# Side-chain swaps in a minibinder for a putative pre-16S rRNA nuclease

The binder covered a surface made of a helix near the target's C-terminus and a neighboring stretch of loop and strand, with exposed hydrophobic side chains among polar ones. The target was a putative bacterial pre-16S rRNA nuclease, and the binder had 65 residues in three helices.

Target sequence: MQEQPRILALDVGTKTIGVAVSDPLGITAQAVETIRRQSVTQDLAQLQRLVQLYNPERFVVGYPLSMSGAPGPQAQFVETFVEHLRGLELPIDYIDERLTTKQAATALIATGMRRDKRKAVIDQQAAVLILQSYLDRRSRRQAAPDAHQEP

Starting binder: SEREREREIARALRRLYRAALGKLIKKYASGEISKETAIRFLEETLNQPGIPEEFREFLEYLKSQ

In silico complex, binder last:
Amino acid sequence: MQEQPRILALDVGTKTIGVAVSDPLGITAQAVETIRRQSVTQDLAQLQRLVQLYNPERFVVGYPLSMSGAPGPQAQFVETFVEHLRGLELPIDYIDERLTTKQAATALIATGMRRDKRKAVIDQQAAVLILQSYLDRRSRRQAAPDAHQEP
Amino acid sequence: SEREREREIARALRRLYRAALGKLIKKYASGEISKETAIRFLEETLNQPGIPEEFREFLEYLKSQ
């Protein structure tokens, strides 16, 4: 009775896709898995399996912006993947990774470390942060509806 | 510094999860969800890594009712 439609969140990288899903109450974001990328066709097949499992109402995808607000170095890569993702015929929302949480964004920016050996852990946690921030923003809009589409 | 970055991410997630617990408590207190639904949710959620202890504390409170 009280269940909310599910949301799948993706942190799309060059070698992996971190996946998170909302809980049935729409309160928490929870880690699902990290997909090791193979080809666009194989990656979409794995995502289709998750769509069948969770029956989500939409995808949420992190969008990498620079601190100036311009598309970051990885934005084109993400946009290209999302064009293929549209073939799964679900709405897709971008969320600005700078604004998902101030603490998380600050932590991610402050480190200059390469991502290669921490990628699986960071991808899952990044997807969870993306989704949890989305759920928090949705909750605030429901409590005090605002027609603005500001970040 | 790799371990420091993991700790920073964990702290951010804990803060977000604590806010989420507040939403759960409000839903329970308002009657939007039943005690049984809240208990099931908490038992499943506590299987996730990094869940603040306050979730377990609320679960124990509900079970003691």
């Amino acid at each position: 009775m009280q269940e909310q439609p599910r949301i799948l969140a993706l942190d799309v990288g060059t070698k992996t896709i971190g996946v998170a899903v909302s809980d049935p109450l729409g309160i928490t974001a929870q880690a699902v898995e990290t997909i090791r990328r193979q080809s666009v066709t194989q990656d979409l097949a794995q995502l289709q399996r998750l769509v069948q499992l969770y029956n989500p109402e939409r995808f949420v995808v992190g969008y990498p912006l620079s601190m100036s607000g311009a598309p970051g170095p990885q934005a084109q890569f993400v946009e290209t993947f999302v064009e293929h993702l549209r073939g799964l015929e679900l709405p897709i929302d971008y969320i600005d990774e700078r604004l998902t949480t101030k603490q998380a964004a600050t932590a991610l920016i402050a480190t200059g470390m390469r991502r290669d050996k921490r990628k699986a852990v960071i991808d899952q946690q990044a997807a969870v942060l993306i989704l949890q921030s989305y759920l928090d923003r949705r909750s605030r809009r429901q409590a005090a509806p605002d027609a603005h589409q500001e970040p | 510094s790799e371990r420091e970055r993991e700790r920073e991410i964990a702290r951010a997630l804990r803060r977000l999860y604590r806010a989420a617990l507040g939403k759960l408590i409000k839903k329970y207190a308002s009657g939007e969800i039943s005690k049984e639904t809240a208990i099931r949710f908490l038992e499943e959620t506590l299987n996730q890594p990094g869940i603040p202890e306050e979730f377990r504390e609320f679960l124990e409170y509900l079970k003691s009712q």

Nothing here was measured: the structures were computed, and every verdict on binding is a prediction from the modeled interface. Each design was built on, and compared with, the current lead, initially the starting binder.

## Helix 1 and the patch around target Ile27

Design 1, p.Phe41Tyr, was less likely to bind, by the model. In binder helix 2, Phe41 had rested against target Asp23, Leu25 and Ile27. The added hydroxyl may not have fitted there, but the variant could not be placed reliably enough to tell.

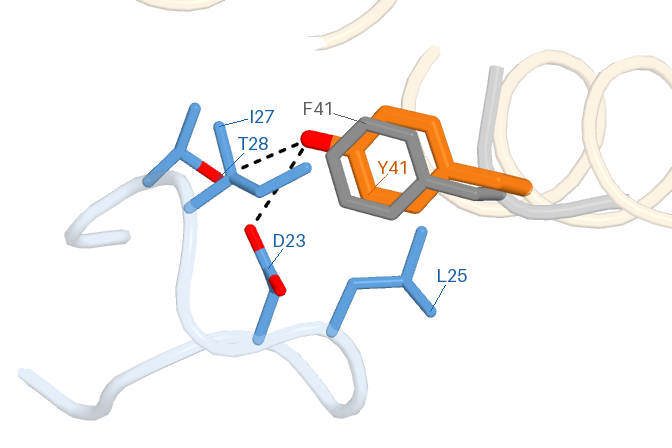
The p.Phe41Tyr swap near target Asp23, Leu25, Ile27 and Thr28, with the old side chain gray, the new one orange and target residues blue. Only one of the repeated predictions is pictured each time, with dashes for its possible hydrogen bonds; some don't hold up in repeat predictions, and the text doesn't count them.

Design 2 paired p.Leu16Ser with p.Leu24Val, and the model judged it far less likely to bind. These helix 1 leucines had met target Gln132 and Ile27, respectively. Shortening both probably removed useful hydrophobic surface, though the resulting pose was uncertain and neither swap was tested alone.

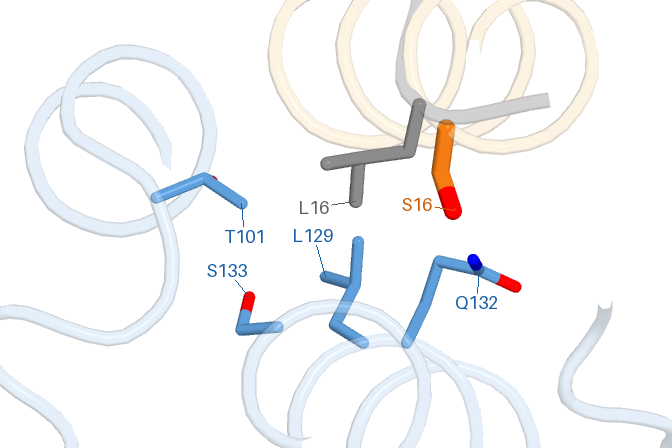
The p.Leu16Ser swap, laid onto the earlier pose, near target Leu129, Gln132 and Ser133.

With p.Glu2Asp and p.Ala20Pro, design 3 was also much less likely to bind in the model. Binder Glu2 had no stable partner, whereas Ala20 had touched target Ile27. No dependable pose emerged. Proline is the likelier culprit, since it interrupts a helix's backbone hydrogen bonding.

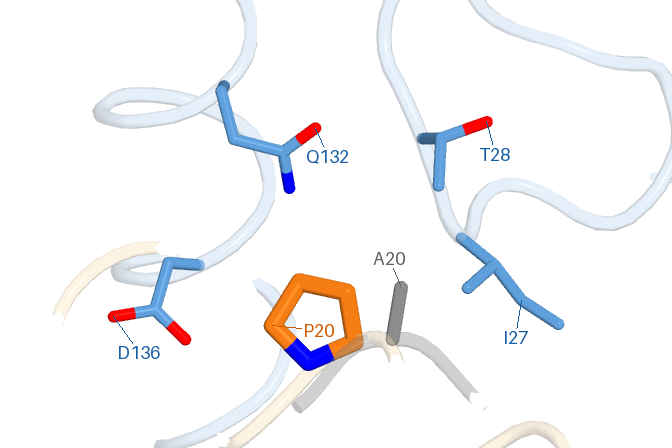
The p.Ala20Pro swap near target Ile27, Thr28, Gln132 and Asp136.

Design 4 carried p.Glu2Tyr and was predicted to be more likely to bind. Where glutamate had been idle, the aromatic ring settled against target Ile122. Covering that hydrophobic side chain apparently outweighed a lost contact between binder Ala12 and target Ala104. This became the current lead.

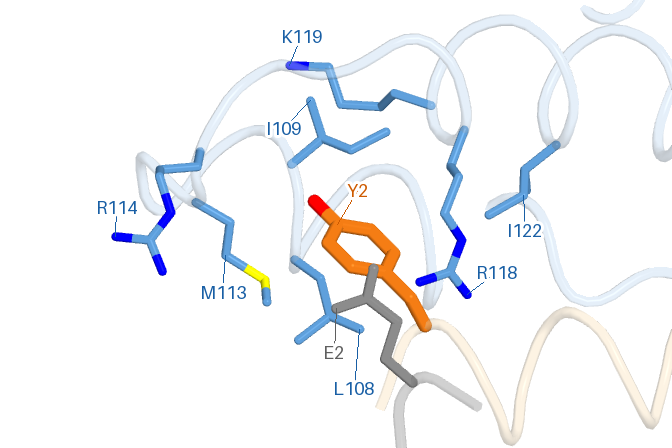
The p.Glu2Tyr swap near target Arg118, Lys119 and Ile122, with the old binder laid onto the new pose.

## Helix 2 and the loop around target Leu25

For design 5, p.Thr37Gln, the model lowered the chance of binding. Threonine had leaned on target Leu25, while glutamine only grazed target Met1. Binder Ile33 picked up Leu25, but binder Glu6 lost its salt bridge to target Arg118 and binder Ala12 left target Leu129.

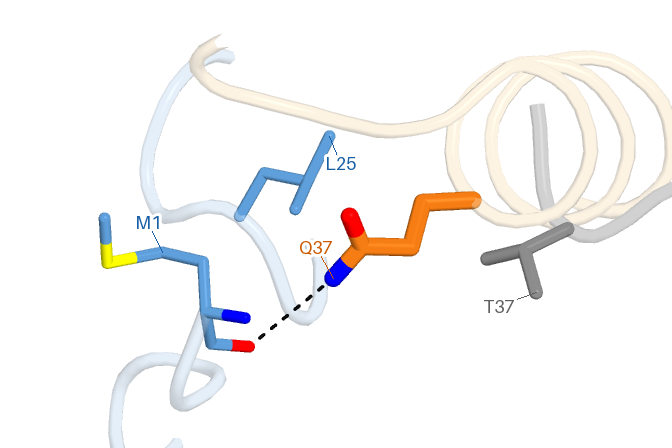
The p.Thr37Gln swap beside target Met1 and Leu25.

Design 6 combined p.Ala19Lys and p.Phe41Asn and came out more likely to bind, by the model. Binder Asn41 gave up the ring's contacts with target Ile27 and Thr28, but kept Leu25 and hydrogen-bonded to Asp23. Binder Thr45 also came against Thr28. Position 19, which had brushed target Asp136, now put a positive charge near target Arg140, normally an unfavorable pairing.

Asn41 thus seems the likelier contributor, although it was never isolated. Given the tyrosine result, a compact polar group may suit this spot better than a bulky one. Both swaps entered the current lead.

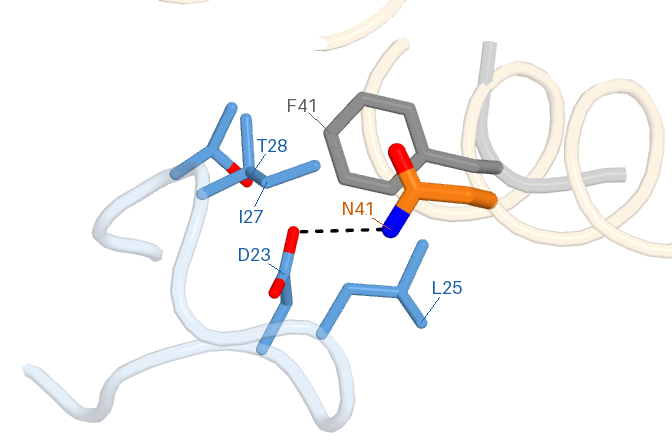
The p.Phe41Asn swap among target Asp23, Leu25, Ile27 and Thr28.

In design 7, p.Thr37Gln and p.Glu44Arg together raised the predicted likelihood of binding. This time glutamine kept threonine's contact with target Leu25. Binder Glu44 had only skimmed target Pro24 and Gln30, whereas the longer arginine lay against Gln30 and hydrogen-bonded to it.

Binder Asn41 and Lys23 gained hydrogen bonds to target Thr28 and Ser139, respectively. Binder Tyr17 traded target Thr28 for Val128, and binder Gln48 came off target Gln30. Both swaps were kept, but after design 5, Gln37 may have depended on its new neighbors or simply been carried by them.

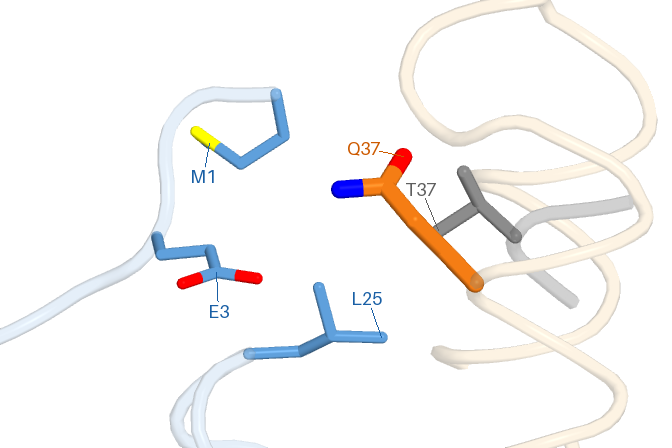
The p.Thr37Gln swap near target Met1, Glu3 and Leu25.

## The loop before helix 2, and helix 3 at target Thr28

Design 8, with p.Ile33Val and p.Phe55Trp, was modeled as less likely to bind. Both positions kept their target partners: Met1 and Leu25 for the loop residue 33, and Thr28 for residue 55 in helix 3. Binder Pro49 gained target Gln125, but binder Tyr17 lost target Val128, and binder Thr45 lost its hydrogen bond to Thr28.

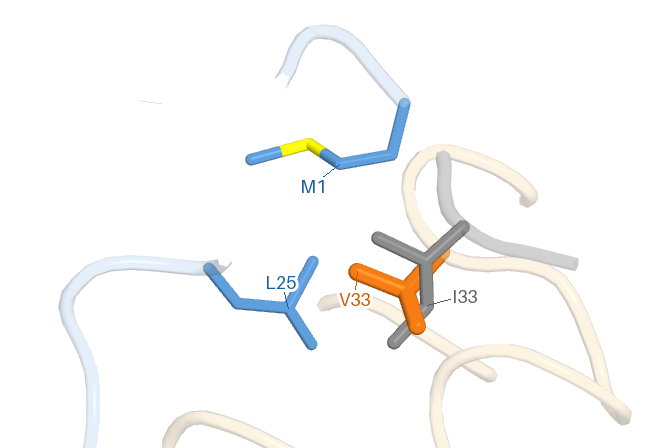
The p.Ile33Val swap beside target Met1 and Leu25.

Design 9 had p.Phe55Trp alone and was far less likely to bind, according to the model. Tryptophan still met target Thr28, and binder Gln48 and Pro49 engaged target Gln125. However, Gln48 lost its hydrogen bond to the backbone of target Ala31, while binder Tyr17 and Leu24 left target Val128 and Ile27. The larger ring seems to have nudged the binder out of position.

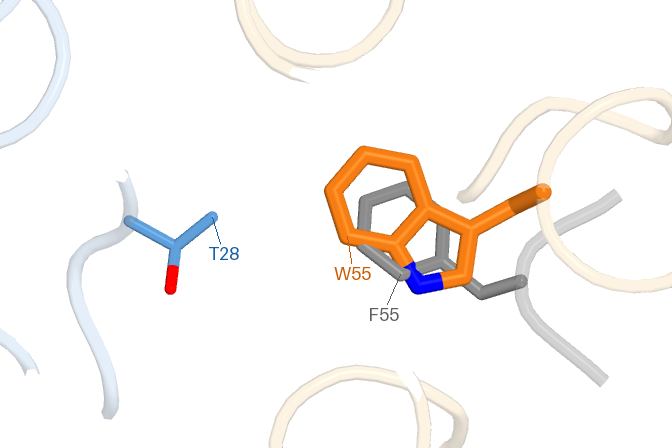
The p.Phe55Trp swap at target Thr28.

The model rated design 10, p.Arg3Glu with p.Phe55Trp, less likely to bind. Binder position 3 had no steady partner with either charge. Trp55 stayed on target Thr28 and the Gln125 contacts reappeared, but binder Tyr17 lost target Val128, and the hydrogen bonds from binder Thr45 and Gln48 to target Thr28 and Ala31 disappeared.

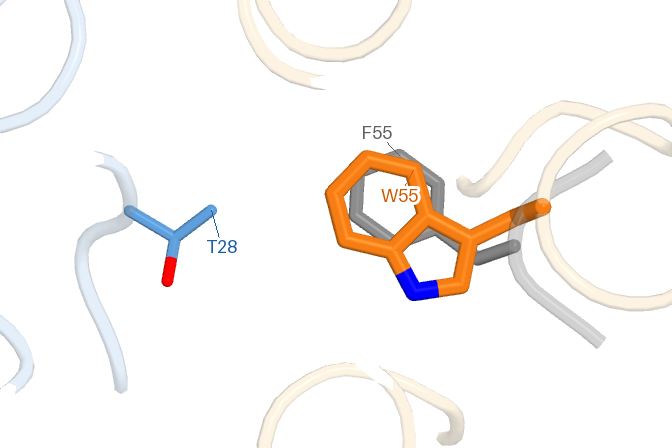
The p.Phe55Trp swap beside target Thr28.

Design 11, p.Ile33Val alone, was more likely to bind, by the model, and became the current lead. The slightly smaller valine kept target Met1 and Leu25, and binder Tyr17 moved from target Val128 back to Thr28. These contacts do not clearly explain the gain, but the result points to tryptophan as the problem in design 8.

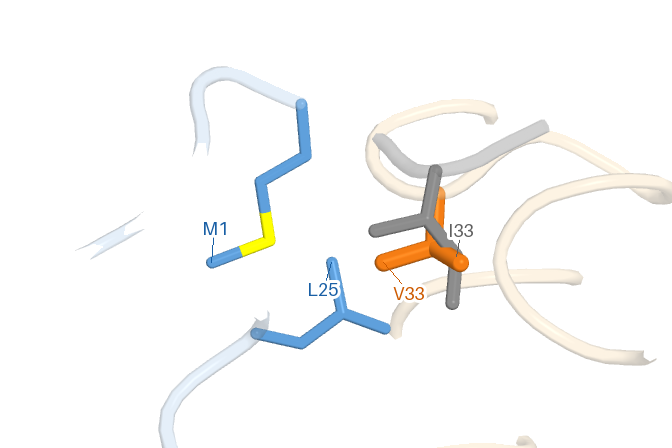
The p.Ile33Val swap next to target Met1 and Leu25.

## Facing target Gln125 and Leu129

Design 12, p.Gly50Asn, left the predicted chance of binding about the same. This loop glycine had no regular partner, and asparagine only brushed target Gln125. Binder Pro49 also settled against Gln125, without evident benefit.

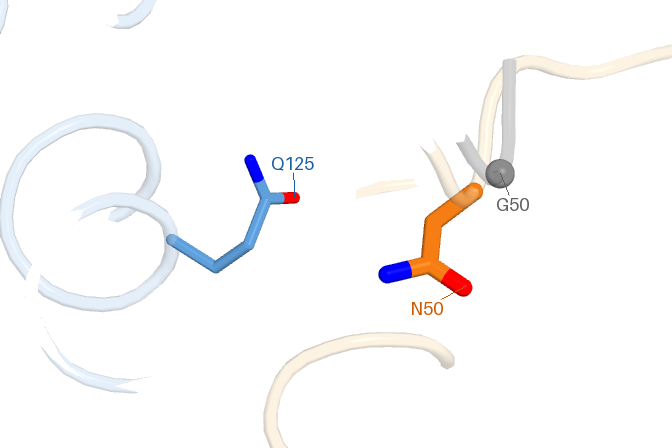
The p.Gly50Asn swap near target Gln125.

With p.Pro49Arg, design 13 became less likely to bind in the model. Proline had scarcely reached target Gln125, while arginine lay against both it and Val121. Yet binder Asn41 lost its hydrogen bond to target Thr28. Proline's rigidity may have been worth more than the added contact.

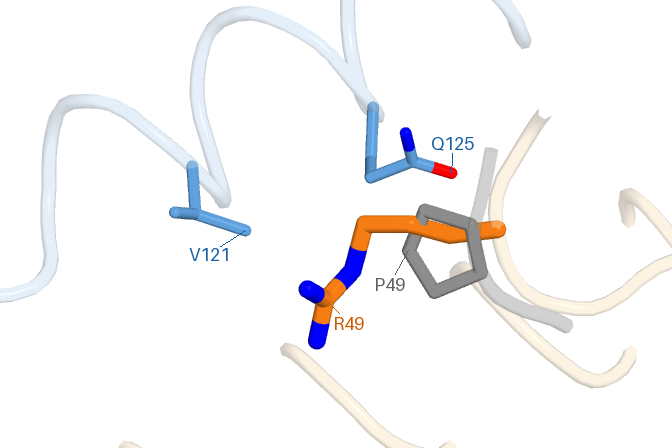
The p.Pro49Arg swap near target Val121 and Gln125.

Design 14 joined p.Ala12Arg to p.Phe55Trp, and its predicted chance of binding fell sharply. The swapped positions kept target Leu129 and Thr28, respectively, and binder Pro49 gained target Gln125. But binder Ile9 left Leu129, and binder Tyr17 and Thr45 lost their contact and hydrogen bond with Thr28, resembling the earlier disruptions with tryptophan.

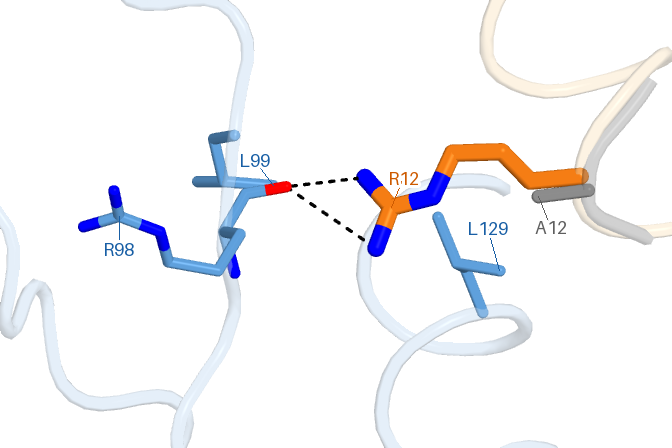
The p.Ala12Arg swap near target Arg98, Leu99 and Leu129.

Design 15, p.Ala12Arg plus p.Pro49Arg, was less likely to bind, by the model. Binder Arg12 reached target Leu99 as well as Leu129, and binder Arg49 met target Val121. As in design 13, the hydrogen bond from binder Asn41 to target Thr28 was lost.

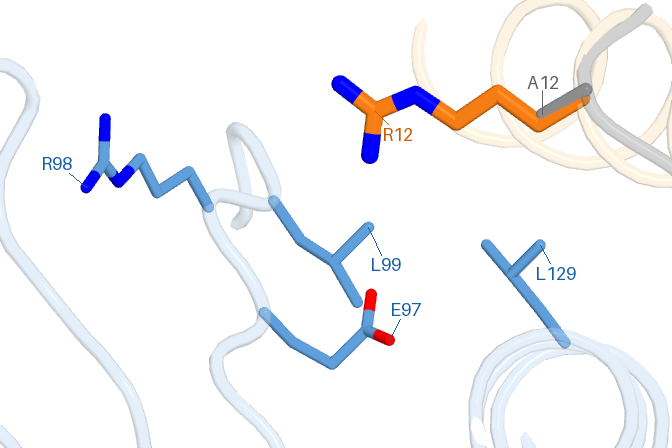
The p.Ala12Arg swap among target Glu97, Arg98, Leu99 and Leu129.

For design 16, p.Ala12Arg with p.Ala29Glu, the model found binding about as likely as before. Binder Arg12 only grazed target Leu129, position 29 stayed unengaged, and binder Tyr17 lost target Thr28. Arginine at 12 thus looked tolerable, suggesting that its companion swaps drove the two preceding declines.

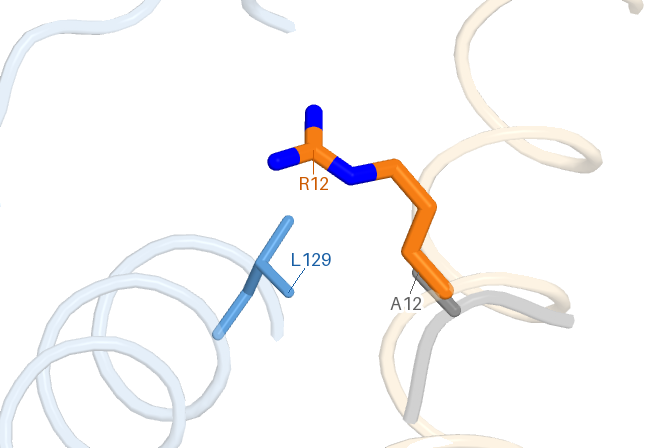
The p.Ala12Arg swap beside target Leu129.

## What this target wants from a binder

The best overall was design 11, carrying p.Glu2Tyr, p.Ala19Lys, p.Ile33Val, p.Thr37Gln, p.Phe41Asn and p.Glu44Arg. By the model, it was far more likely to bind than the starting binder, with a confidently predicted interface.

Final binder: SYREREREIARALRRLYRKALGKLIKKYASGEVSKEQAIRNLERTLNQPGIPEEFREFLEYLKSQ

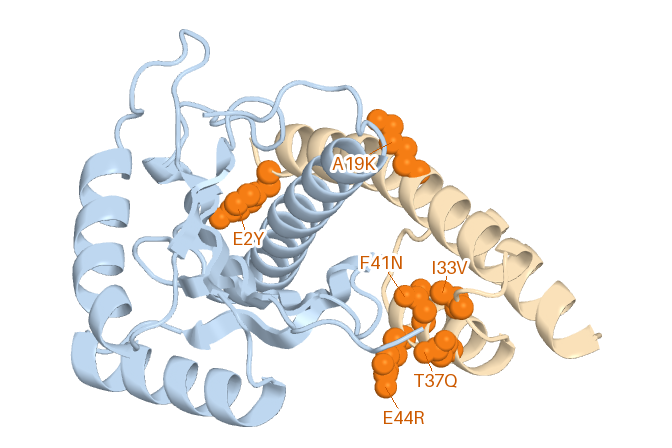
The final complex, with the target pale blue, the binder pale orange and side chains that differ from the start as orange spheres.

Along binder helix 1, the predictions favored an aromatic residue at position 2 over target Ile122, with hydrophobic Ile9, Leu13 and Leu16 covering the target helix from Gln125 to Asp136. Binder Leu24 covered target Ile27, while binder Glu6 and Glu8 formed salt bridges with target Arg118 and Lys102.

Near the target's N-terminus, they favored valine at binder position 33 and polar side chains on helix 2, though these arrived in pairs: Gln37 at target Met1 and Leu25, Asn41 at Asp23 and Thr28, and Arg44 at Gln30. Binder Tyr17 and Gln48 hydrogen-bonded to the target backbone at Ala29 and Ala31, and binder Thr45 to target Thr28.

The predictions argued against tyrosine at binder position 41, tryptophan at 55, arginine at 49 and, less directly, proline at 20 or shortening both Leu16 and Leu24. Extra contact with target Gln125 never made up for disturbing the hydrogen bonds to target Thr28 and Ala31.